The target is the chemotaxis protein CheW from Bacillota.

Target sequence: MKSVLHLLTALRAVSQETGKARVVMEQTDQQFIVIELGGEEYALPISGIYEIIKMQKITEVPNSRFFMEGVTNLRGKIVPIISLRRRFGMEEAAAGRSTRIVVVNHDDEIVGMVVDCVQQVIQLDSIEEPGESAAGIDSRYFSGIGYFGEAFVTLLNIGSILR

Starting minibinder: NEPIYEISLDDFKNLFVNAMEKEGVKTMKGFLKLLKRILKELKKNPNLEGIYDYLKRAYDRLKKYEDDFDDNPVAVMVMFYEELSQ

Here is the predicted structure of the unmutated complex.
């Protein structure tokens, strides 16, 4: 209840003059979602995400790539589903109640990615190149290090992951 | 005749991220209730008509997901953002 009043107060402050108010699409797209994978946190841009869904039945596809879980039906569309754990060479884990499929739209292709958990939306203060990869392995799956407040998070490169 | 005040999409989104977190909204149904309350209050102020119209369009599109949507607040916000960007 109080947060609605704060939101309305902010919007009313925008319009306190006699002028009208509107939303403009002017932005830098610095919002990300934070996911968990193997006990570590990663982030990806929210603008590339089509939706996030609960685990559902995935039909295996014979002779598919090692990181492909299979396909699922999303409102009549057949969507390929990949495992980020396998893509990154992590140990398999059984799906839990927090397991989600992050459905991304990349180059007009819809693909689902299984993650251990989806935690929050953040706005990054800055993005820097990945340093020497401290974890050591194949930094092509990462697009940078995002900073927000005193924290930081590794940014995923969706295009590299989906290749 | 009157000046137009503008709010960036990023600032607009942040207002709703903060509201969802503080209200503990986790479901699409809960979020639609939140939006409906906000829309009701926005309609009372003619200077916020542009904001009302913009948000109402997103609300109407989200209505089709009211039942059986994920109880994950990030999933709700992602869908909201998708509809705002249409």
């Amino acid at each position: 209840m109080k947060s609605v009043l704060h939101l309305l107060t902010a919007l009313r402050a925008v319009s306190q003059e006699t002028g009208k108010a509107r939303v403009v699409m002017e932005q830098t797209d610095q919002q990300f979602i934070v996911i968990e994978l193997g006990g570590e946190e990663y982030a990806l841009p929210i603008s590339g995400i089509y939706e996030i869904i609960k685990m559902q039945k995935i039909t295996e596809v014979p002779n598919s790539r090692f990181f492909m879980e299979g396909v699922t039906n999303l409102r009549g569309k057949i969507v390929p589903i990949i495992s980020l754990r396998r893509r990154f060479g992590m140990e398999e884990a059984a799906a839990g109640r927090s397991t989600r499929i992050v459905v991304v739209n990349h180059d007009d292709e819809i693909v689902g990615m299984v993650v251990d958990c989806v935690q929050q939306v953040i706005q990054l203060d800055s993005i820097e190149e990945p340093g020497e990869s401290a974890a050591g392995i194949d930094s092509r799956y990462f697009s940078g290090i995002g900073y927000f407040g005193e924290a930081f998070v590794t940014l995923l490169n969706i295009g590299s992951i989906l290749r | 005749n009157e000046p137009i005040y503008e709010i960036s999409l990023d600032d607009f989104k942040n207002l709703f991220v903060n509201a969802m977190e503080k209200e503990g909204v986790k479901t699409m149904k809960g979020f639609l209730k939140l939006l409906k309350r906000i829309l009701k209050e926005l309609k009372k102020n003619p200077n916020l008509e542009g904001i009302y119209d913009y948000l109402k369009r997103a609300y109407d599109r989200l209505k089709k997901y009211e039942d059986d949507f994920d109880d994950n607040p990030v999933a709700v916000m992602v869908m909201f953002y998708e509809e705002l960007s249409q």

All structures and binding effects described here are computed predictions, not measurements.

Round 1. What do the binder mutations N72->W and V74->Y do together?

Prediction: binding is reduced. V74, on helix 4, nestles against target I33, V118, Q120 and V121, while loop residue N72 only grazes CheW. The variant cannot be placed reliably. Two large rings may crowd this surface, though either could be responsible.

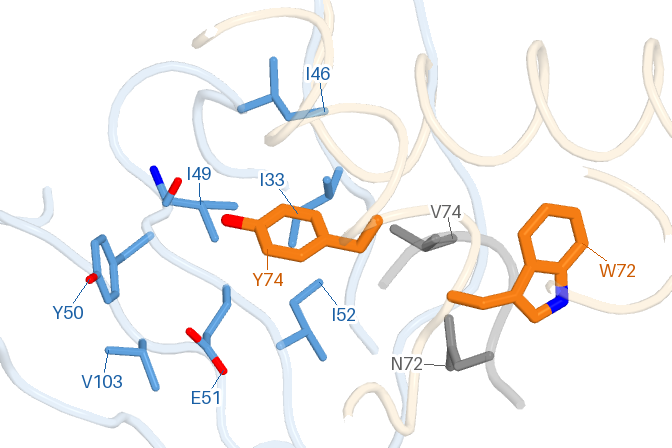
V74->Y and N72->W overlaid on the earlier pose near target I33, I46 and I52, with old side chains gray, new ones orange and target residues blue. Throughout, dashed lines are the polar contacts of just the one model drawn; the description keeps to bonds found in a majority of the models.

Round 2. How does the starting design respond to D70->Q?

Prediction: affinity is lower. Loop residue D70 touches target K54 and forms a salt bridge with target R100. Glutamine leaves the binding mode uncertain, plausibly because it brings no negative charge to this basic patch.

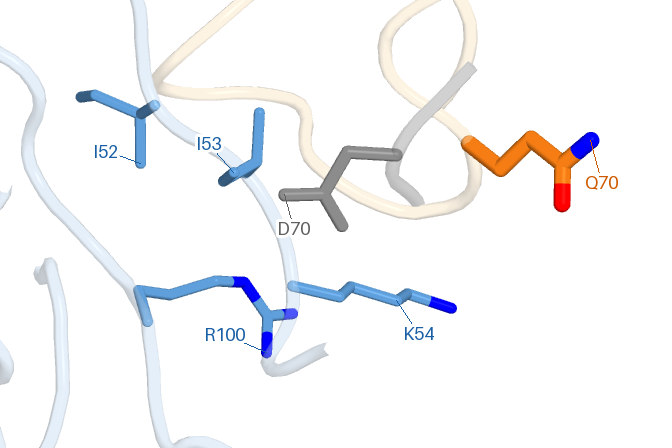
D70->Q beside target K54 and R100.

Round 3. What about N45->E with G50->S?

Prediction: binding is improved, and this variant becomes the current lead. Loop residue N45 has no stable partner, whereas E45 forms a salt bridge with target R12. On helix 3, G50 only brushes target A21, while S50 rests against target R22. Either new contact could contribute.

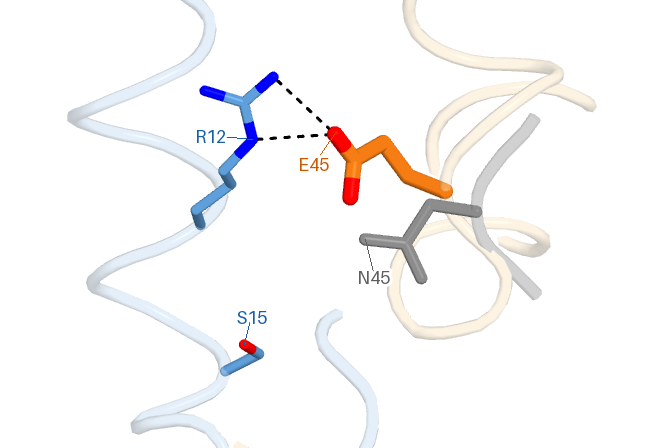
N45->E with target R12 and S15.

Round 4. What happens with L15->R?

Prediction: a large loss. L15, on helix 1, lies against L7, A10 and L11 of a CheW helix. Arginine gives no dependable pose, probably because burying a charge among these nonpolar side chains is costly.

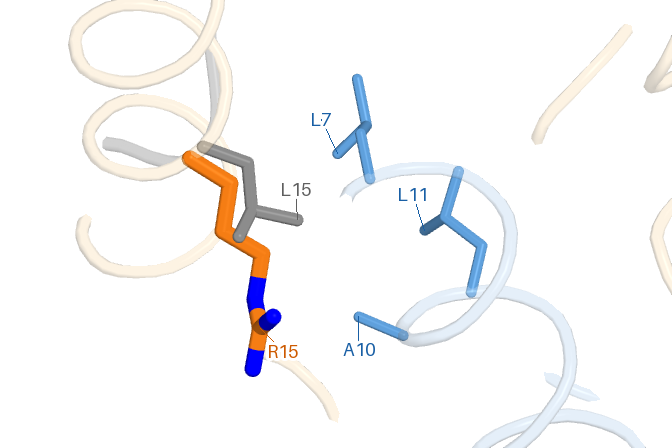
L15->R facing target L7, A10 and L11.

Round 5. How does N47->S fare?

Prediction: affinity is much lower. Loop residue N47 hydrogen-bonds to the backbone of target G19 and pairs its own backbone with target A21. With serine, the binder's placement becomes uncertain. The shorter side chain may not reach far enough to hold the two loops together.

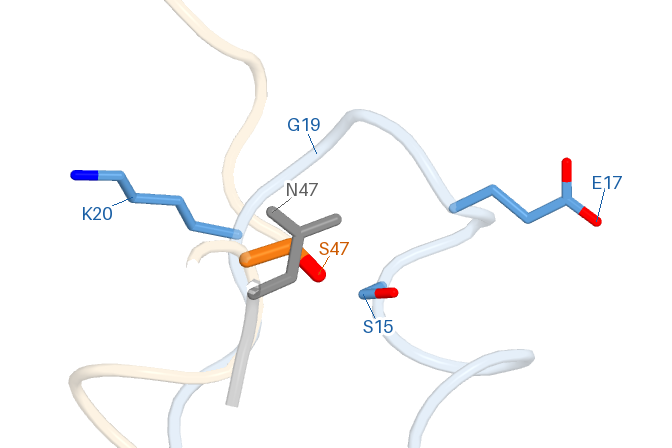
N47->S near target E17, G19 and K20.

Round 6. What follows from Y5->F and E6->T in the binder's strand?

Prediction: binding is reduced. F5 keeps the ring's packing and the backbone bonds to target K20 and R22, but lacks tyrosine's hydrogen bond to target T18. T6 still touches target V24 but gives up the salt bridge to target R22. The strand pairing survives, so lost side-chain interactions are a likely cause.

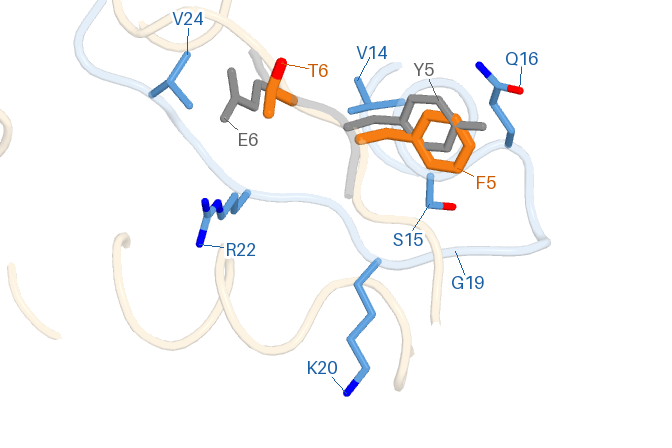
Y5->F and E6->T alongside target V14, R22 and V24.

Round 7. What is the effect of L48->E?

Prediction: binding is sharply reduced. Loop residue L48 leans on target L11, and the glutamate variant has no convincing bound arrangement. As in round 4, a charge seems poorly suited to this hydrophobic side of the CheW helix.

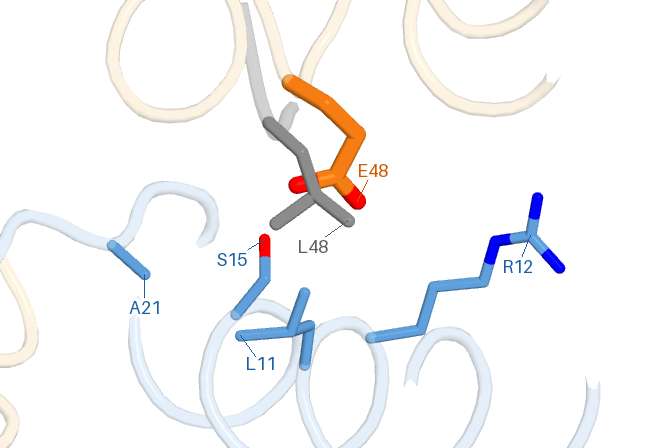
L48->E near target L11, R12 and A21.

Round 8. Where does combining Y5->W with I38->N take the design?

Prediction: to a large loss, with no reliable pose. Y5 fits against target V14, S15, Q16 and G19, and I38, on helix 2, covers target V4 and L7. Tryptophan may be too bulky, or asparagine too polar; this round cannot separate the two.

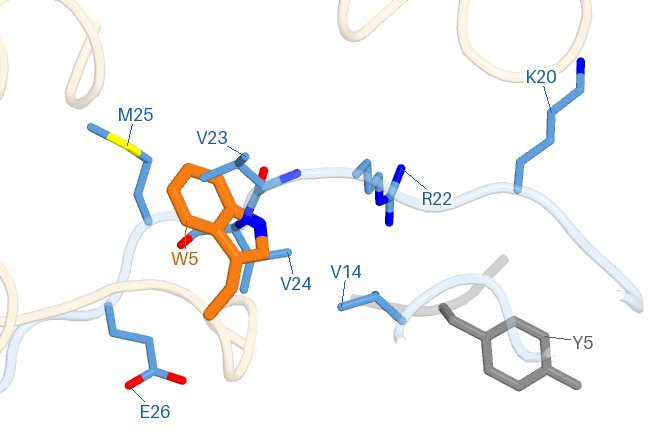
Y5->W overlaid on the earlier pose near target V14, K20 and R22.

Round 9. How do Y81->W and L84->Y play out on helix 4?

Prediction: affinity is far lower. Y81 contacts target I46 and hydrogen-bonds to target Q31, while L84 hardly reaches target M25. The new contacts cannot be assigned with confidence, but both side chains grow, so crowding is one possible explanation.

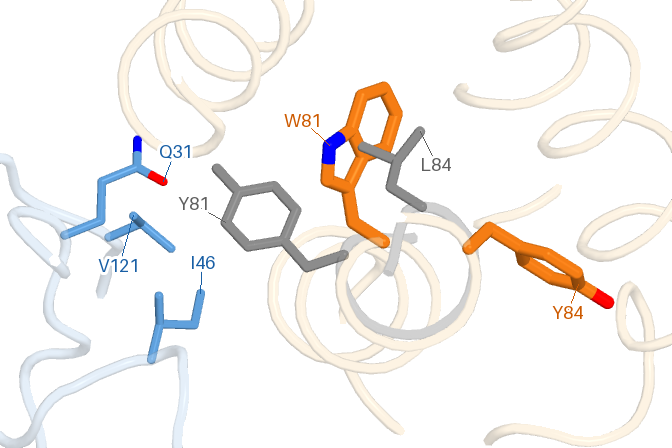
Y81->W and L84->Y overlaid on the earlier pose near target Q31, I46 and V121.

Round 10. What comes of E23->T plus N47->D?

Prediction: a loss. On helix 1, E23 hydrogen-bonds to target M1 and S3, whereas T23 only skims the latter. D47 keeps the backbone pairing with target A21 but loses the hydrogen bond to target G19. Aspartate preserves asparagine's shape without its donor group, which may explain why this loss is milder than with serine, though T23 clouds the comparison.

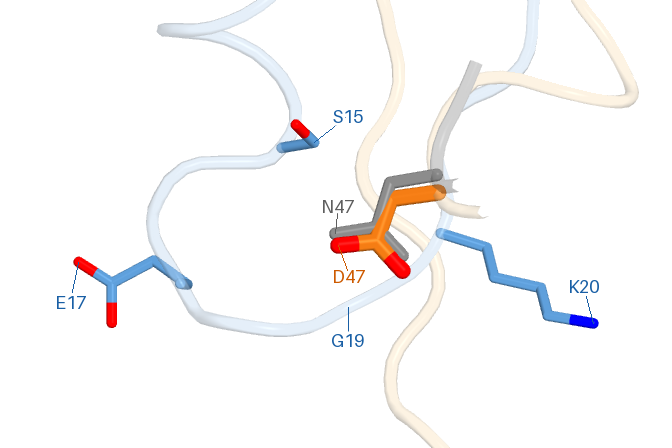
N47->D near target E17, G19 and K20.

Round 11. What does reversing a charge with E82->R do?

Prediction: affinity is higher, and R82 joins the current lead. On helix 4, E82 scarcely meets target I49 and Y50. Arginine lies against target Y50, hydrogen-bonds to its backbone and forms a salt bridge with target E51. These additions apparently outweigh the nearby positive charge of target R75 and the loss of binder Y81's contact with target Q31.

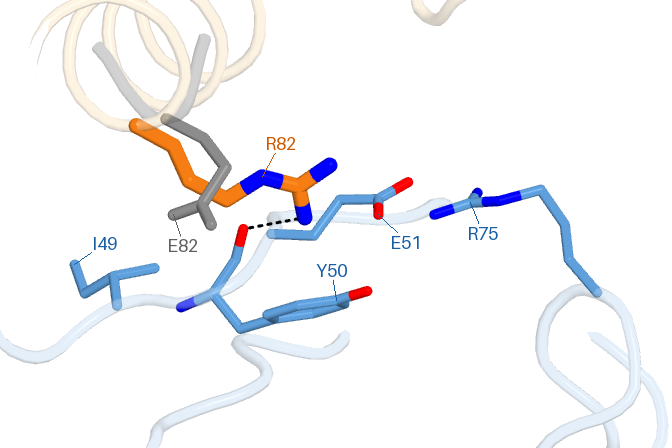
E82->R among target Y50, E51 and R75.

Round 12. What if Y54->I is paired with V74->I?

Prediction: binding is greatly reduced, and the pose is unresolved. Y54, on helix 3, covers target V23, and V74 sits against target I33, V118 and Q120. Isoleucine may fall short at 54 or overfill the space at 74. The latter would fit round 1, but neither round changes V74 alone.

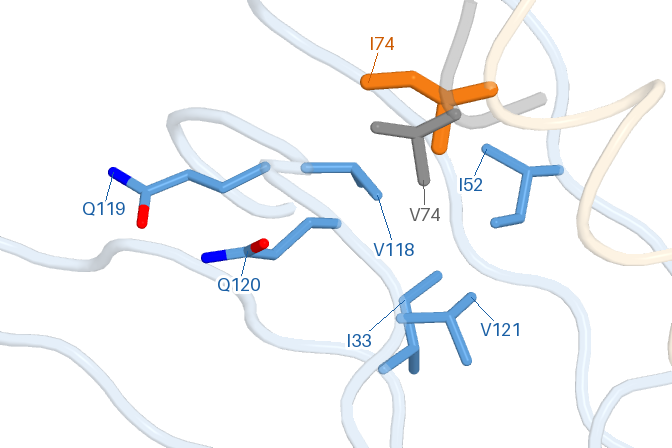
V74->I beside target I33, V118 and Q120.

Round 13. How do F16->V and S50->G compare with the current lead?

Prediction: binding is essentially unchanged, so neither mutation is kept. On helix 1, valine touches target L7 as phenylalanine does. G50 trades serine's contact with target R22 for a glancing one with target A21. This hints that E45 matters more in round 3, although the accompanying V16 leaves room for doubt.

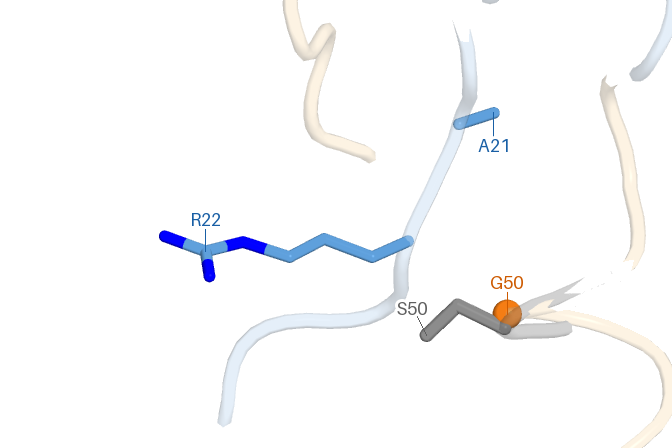
S50->G next to target A21 and R22.

Round 14. What results from E2->R together with K13->F?

Prediction: a large gain, and both enter the current lead. Near the binder's N-terminus, E2 rests on target G19 and K20, while R2 hydrogen-bonds to the backbone of target T18. On helix 1, F13 gives up lysine's hydrogen bond to target Q31 but stays against it and also reaches target I46 and V121. Covering that nonpolar patch could help, as could the new hydrogen bond.

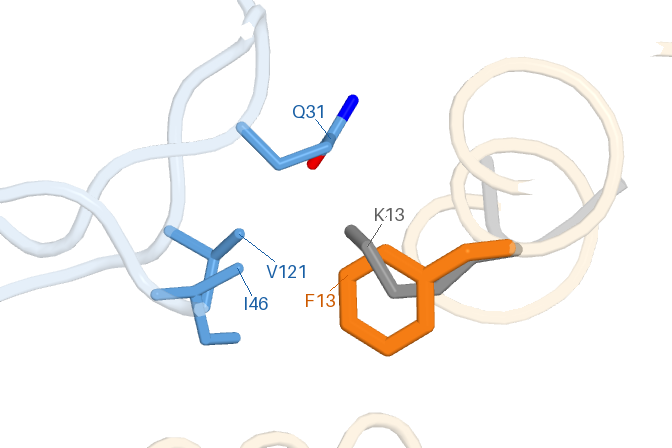
K13->F with target Q31, I46 and V121.

Round 15. What about F13->L with D71->E?

Prediction: affinity is about the same, and the current lead stands. L13 touches target Q31 but not I46 or V121, and neither acid at binder loop position 71 holds a steady contact. The ring's extra reach therefore seems dispensable, perhaps because contacts elsewhere compensate, such as binder V74 meeting target V121.

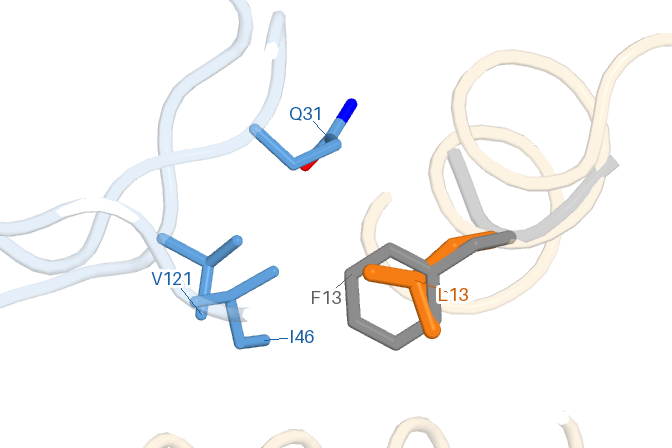
F13->L with target Q31, I46 and V121.

The best design overall comes from round 14. It carries E2->R, K13->F, N45->E, G50->S and E82->R, and its predicted binding is much improved over the start, with a confidently modelled interface.

Final sequence: NRPIYEISLDDFFNLFVNAMEKEGVKTMKGFLKLLKRILKELKKEPNLESIYDYLKRAYDRLKKYEDDFDDNPVAVMVMFYRELSQ

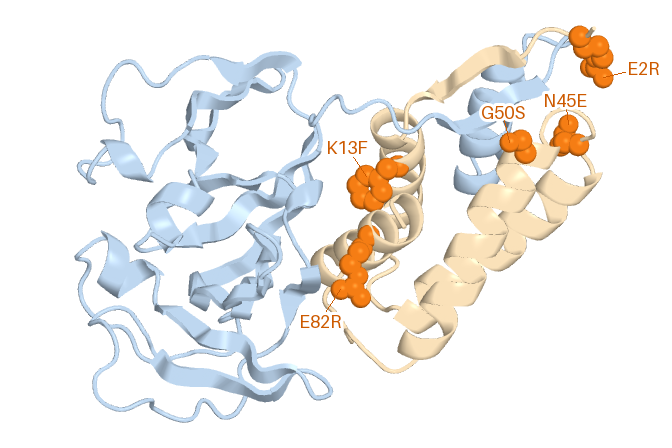
The final complex, with CheW pale blue, the binder pale orange and side chains that differ from the start as orange spheres.

Against CheW, the predictions favor a binder strand that pairs with target K20 through V24, supported by Y5, an acidic E6 and asparagine at loop position 47. They also favor hydrophobic side chains facing the target's N-terminal helix, most clearly L15 and L48 and probably I38. Paired mutations suggest keeping a compact V74 and tyrosines at 54 and 81.

Around this core, the preferred designs match charges, with E45 opposite target R12 and R82 opposite target E51, and combine R2 with phenylalanine or leucine at 13. The predictions argue against putting charges at binder positions 15 or 48, shortening N47 and neutralizing D70, and more tentatively against adding bulk where helix 4 meets CheW.